The target is a molybdenum cofactor carrier from a Marinilabiliales bacterium, possibly a single domain of the full protein. Its binding site consists mostly of loops, with a few helical residues, and the binder is a nanobody.

Target sequence: MISRLRRLSGEIVFDLHNIKIISGGQSGVDRAALDFAIKYKLDCGGFCPKGRLAEDGIISGIYPLIETNSSLYKERTRLNVEISDALLIIYENNIGSGTQLAIEVAKTLNKDYHVIQVPSDEIHIDRILKWLLFLKPANINIAGPRESNDKGIYLHTIEFLEQLYGKK

Starting nanobody: QVQLQESGGGLVQAGGSLRLSCAASGTSISSFTFGWYRQAPGKERELVAGINSKDNTEYADSVKSRFTISRDNAKNTVYLQMNSLKPEDTAVYYCAAAELSDDGGIYWGQGTQVTVSS

Residues are numbered sequentially along each chain, not by an antibody scheme. The site comprises the target loop from P49 to I58, the stretch from S71 to K74, and Q26, S97 and R146. All structures and mutational effects here come from computation, with no experimental measurement. Each mutant is made from, and compared with, the best design so far, called the working design.

The first mutation, L100F, replaces a CDR3 leucine that rests against target E55. It is predicted to be beneficial and is carried forward. The phenylalanine touches target A54, E55, Y73 and R146, and its backbone hydrogen-bonds to R146. Nearby, binder D103 gains a salt bridge to target K74, while binder D102 loses its bonds to the backbone of target S97 and G98. The broad ring probably covers this surface better than leucine does.

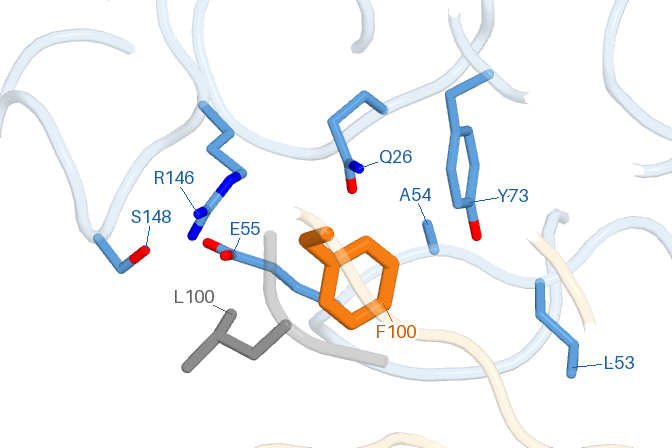
L100F, with the old side chain in gray, the new one in orange, and target residues including A54, E55, Y73 and R146 in blue. The close-ups each come from a single predicted structure, whose polar contacts are dashed; the text goes by what most predictions agree on, which may be fewer bonds.

I106T alters a CDR3 isoleucine that lies against target P49, G51, L53 and Y73 and bonds through its backbone to target S71. Predicted affinity falls. Threonine keeps the bonds and touches S71 but gives up the other packing, and the backbone bond between binder G104 and target Y73 disappears. This patch appears to need a substantial nonpolar side chain.

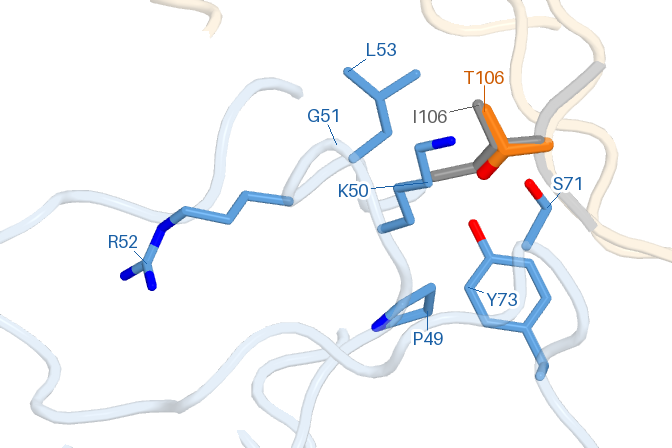
I106T beside target P49, G51, L53, S71 and Y73.

F100N puts a small amide in place of the ring that spans target A54, E55, Y73 and R146. The calculation disfavors this mutant. Asparagine makes only a hydrogen bond to R146. Binder E99 and D102 recover hydrogen bonds to the target, but these apparently cannot make up for the lost packing.

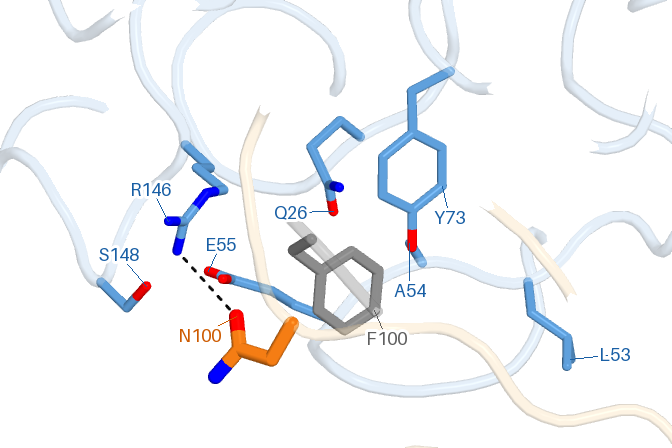
F100N among target A54, E55, Y73 and R146.

G105T adds a side chain to a CDR3 glycine that only grazes target S71, L72 and Y73. The mutation is predicted to be neutral, so glycine stays. Threonine bonds to the S71 backbone and touches L72. Binder F100 also reaches target Q26, while binder T33 parts from target L53, and the gains and losses may simply cancel.

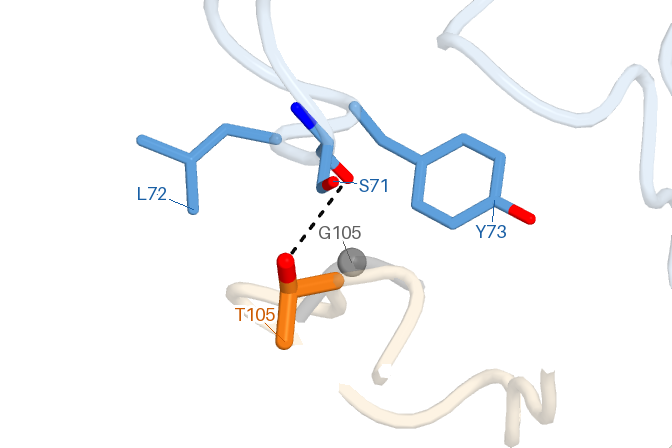
G105T next to target S71, L72 and Y73.

In CDR1, T33Y replaces a threonine that contacts target L53 and G57 and hydrogen-bonds to the backbone of target A54 and E55. Predicted affinity falls sharply. No reliable complex emerges, so the new contacts are unknown. Threonine sits close against the loop, where a tyrosine ring is unlikely to fit.

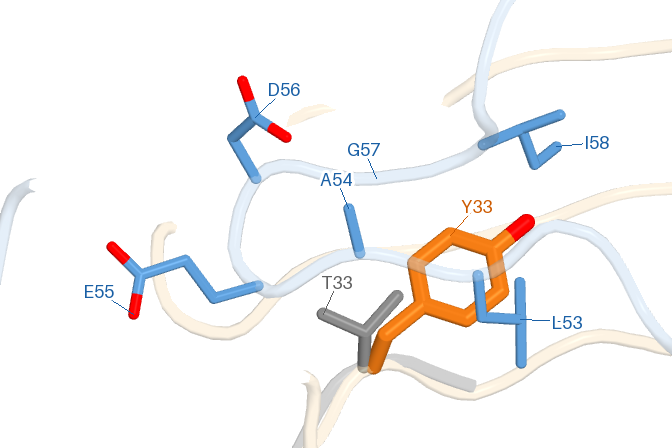
T33Y laid onto the working design's pose, with target L53 through I58.

D103W exchanges the CDR3 aspartate paired with target K74 for a large aromatic residue. It is predicted to be deleterious. Tryptophan leans on the lysine but cannot form a salt bridge, which suggests that charge matters more here than contact area.

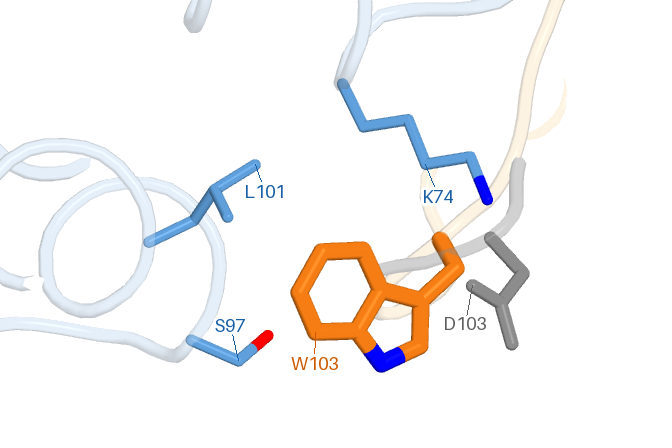
D103W near target K74, S97 and L101.

In CDR2, G50I changes a glycine that makes only marginal contact with target I58. The calculation strongly disfavors the mutant and cannot place it on the target with confidence. Isoleucine is probably larger than the space beside the loop allows.

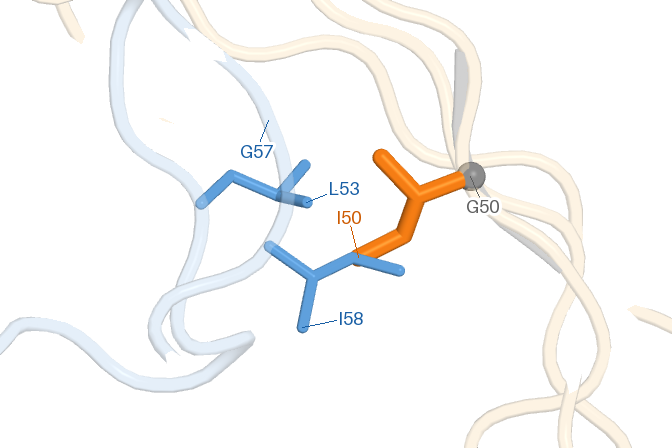
G50I laid onto the working design's pose, with target L53, G57 and I58.

F100Y adds a hydroxyl to the ring lying against target A54, E55, Y73 and R146. Predicted affinity falls steeply. Tyrosine retains those contacts and adds hydrogen bonds to the A54 and E55 backbone, so the contacts do not explain the loss. One possibility is that stripping water from the hydroxyl and accommodating it costs more than its bonds return.

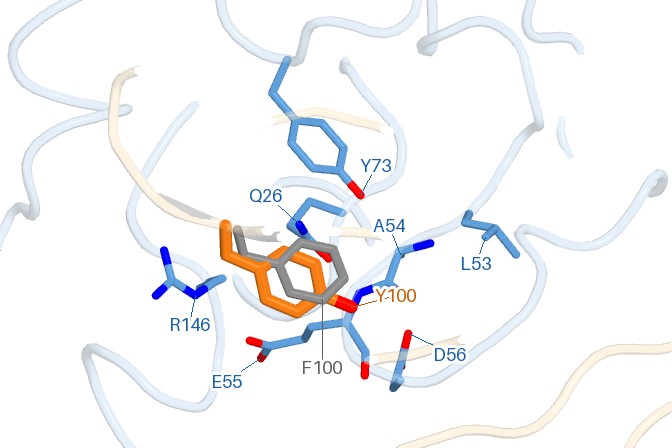
F100Y among target A54, E55, Y73 and R146.

F32M replaces a CDR1 phenylalanine that has no persistent contact with the target. Predicted affinity rises, and M32 joins F100 in the working design. Methionine makes no persistent contact either, so the interface offers no direct explanation. An effect on the shape of CDR1, next to binder T33, is conceivable.

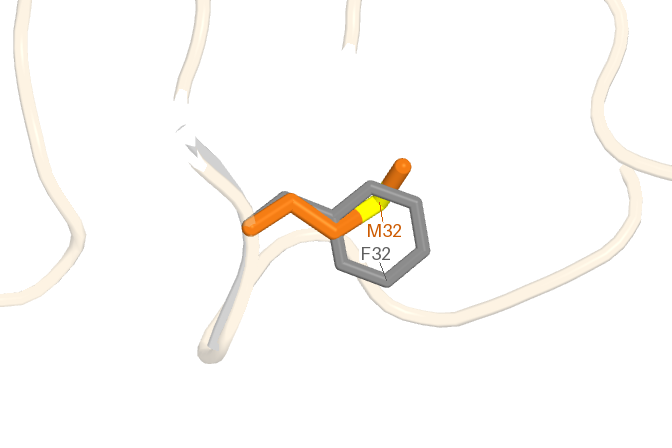
F32M, with no target residue close enough to be drawn.

I106Q places a polar amide where isoleucine covers target P49, G51, L53 and Y73. It is predicted to be strongly deleterious, and no dependable binding mode is found. Together with the threonine mutant, this suggests that the patch needs hydrophobic character, which extra length cannot replace.

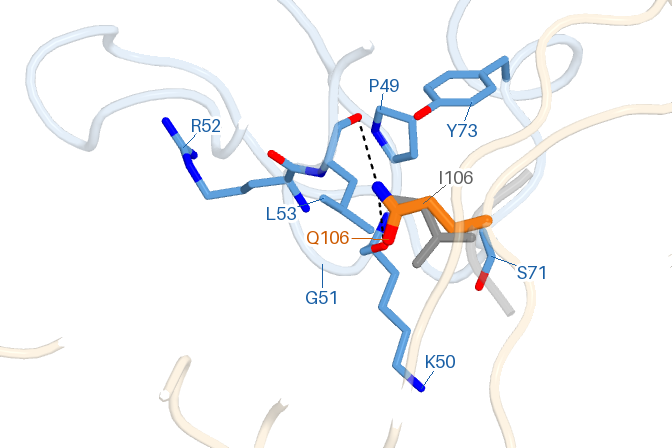
I106Q beside target P49, G51, L53, S71 and Y73.

G35Y introduces a ring at a CDR1 glycine that just brushes target L53. The mutant is disfavored by the calculation. Tyrosine contacts target L53, E55 and G57 and bonds to the backbone of A54 and E55, while binder T33 loses those same bonds and its contact with L53. Despite added contacts from binder Y37 and I106, the bulky newcomer seems mainly to displace a well-placed neighbor.

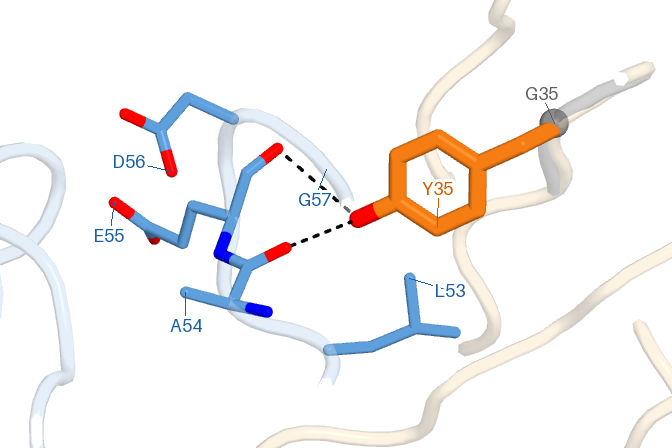
G35Y with target L53 through G57, the old binder laid onto the new pose.

F100Q substitutes a flexible amide for the ring that contacts target A54, E55, Y73 and R146. Predicted affinity falls greatly, and the bound arrangement becomes uncertain. Every more polar replacement tried here fares worse than phenylalanine, as does leucine, which points to a preference for a flat, wholly nonpolar side chain.

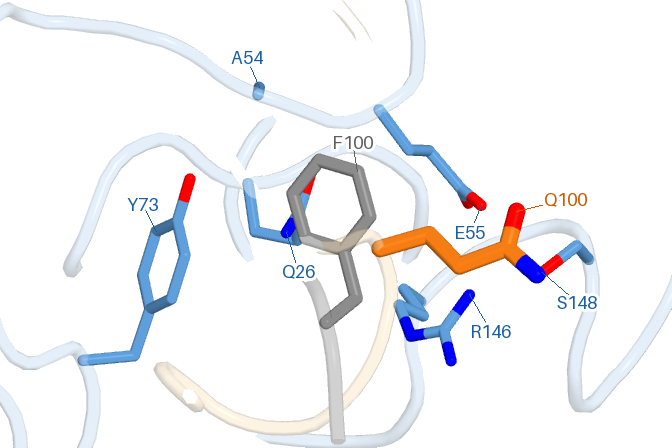
F100Q laid onto the working design's pose, with target A54, E55, Y73 and R146.

G35R puts a long, positively charged side chain on the glycine at the edge of target L53. It is predicted to be highly deleterious and yields no trustworthy complex. As with tyrosine, there is probably too little room for a large residue without disturbing its neighbors.

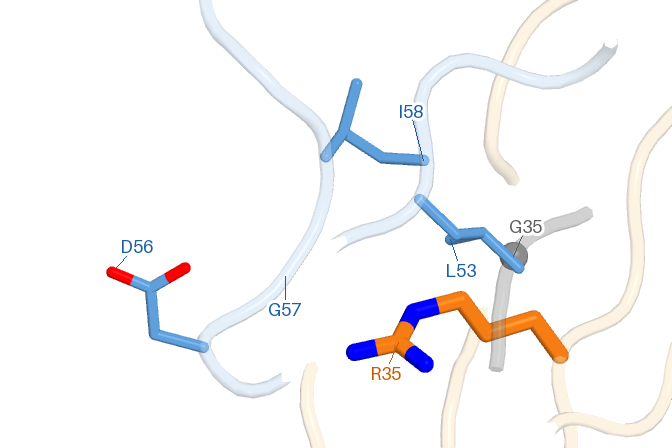
G35R near target L53, D56, G57 and I58.

G50V gives a small branched side chain to the CDR2 glycine that skims target I58. The calculation favors it, and V50 enters the working design. Valine nestles against target G57 and I58, although binder T33 loses contact with target L53. Valine is only one carbon smaller than isoleucine, so their opposite outcomes suggest a small cavity with a strict size limit.

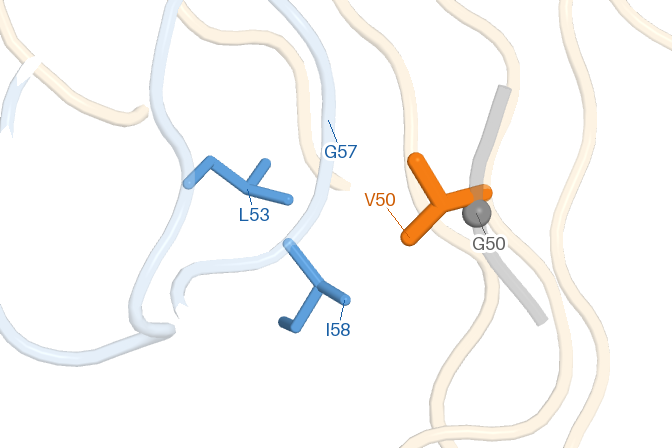
G50V beside target L53, G57 and I58.

D103E lengthens the acidic side chain that forms the salt bridge with target K74. It is predicted to be neutral, and aspartate is retained. Glutamate preserves the bridge and adds some packing against the lysine. Set beside the tryptophan mutant, this implies that the negative charge counts for more than its exact reach.

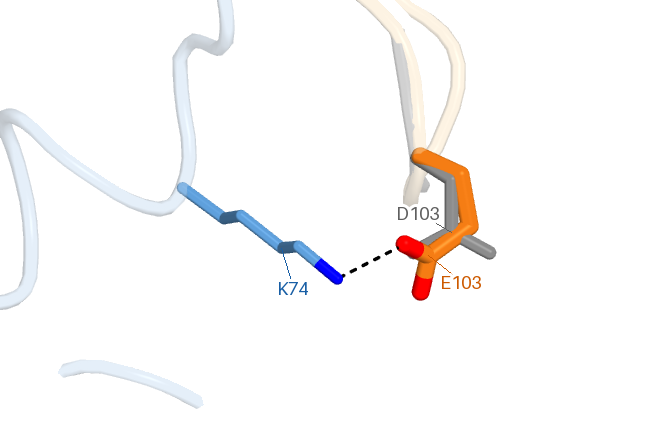
D103E with target K74.

The best design overall combines L100F, F32M and G50V. Its predicted affinity is far above that of the starting nanobody, and its interface is modelled with confidence.

Final nanobody: QVQLQESGGGLVQAGGSLRLSCAASGTSISSMTFGWYRQAPGKERELVAVINSKDNTEYADSVKSRFTISRDNAKNTVYLQMNSLKPEDTAVYYCAAAEFSDDGGIYWGQGTQVTVSS

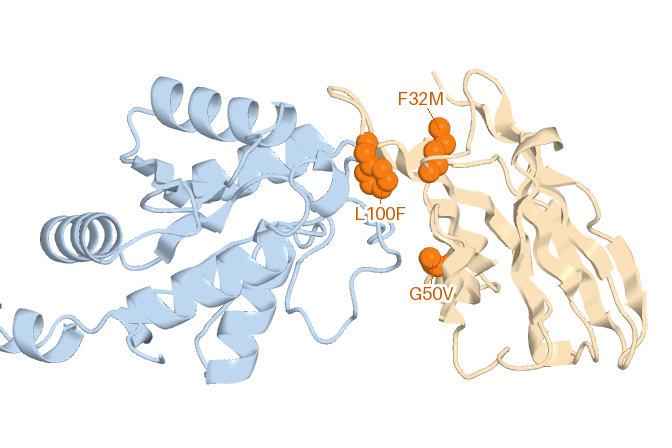
The whole final complex, with the target in pale blue, the binder in pale orange, and binder M32, V50 and F100 as orange spheres.

The predictions favor a binder that grips this target through nonpolar CDR3 side chains: phenylalanine at 100 against target A54, E55, Y73 and R146, and isoleucine at 106 against target P49, G51, L53 and Y73. Between them, an acidic residue at 103 pairs with target K74, while the backbones of binder G104 and I106 bond to target Y73 and S71. Along the target loop, small side chains are preferred, with threonine at binder position 33 bonding to the A54 and E55 backbone and valine at 50 fitting against G57 and I58. Methionine is favored over phenylalanine at 32, for reasons the contacts leave open. Binder Y37, L47, N52, D102 and W108 also line the modelled interface, though no mutant tests them.

The calculations disfavor polar groups at 100 or 106, even a tyrosine hydroxyl at 100, along with trading the charge at 103 for bulk, placing large residues at 33 or 35, and going from valine to isoleucine in size at 50. On this surface, close fit and matching chemistry appear to raise predicted affinity more reliably than additional hydrogen bonds do.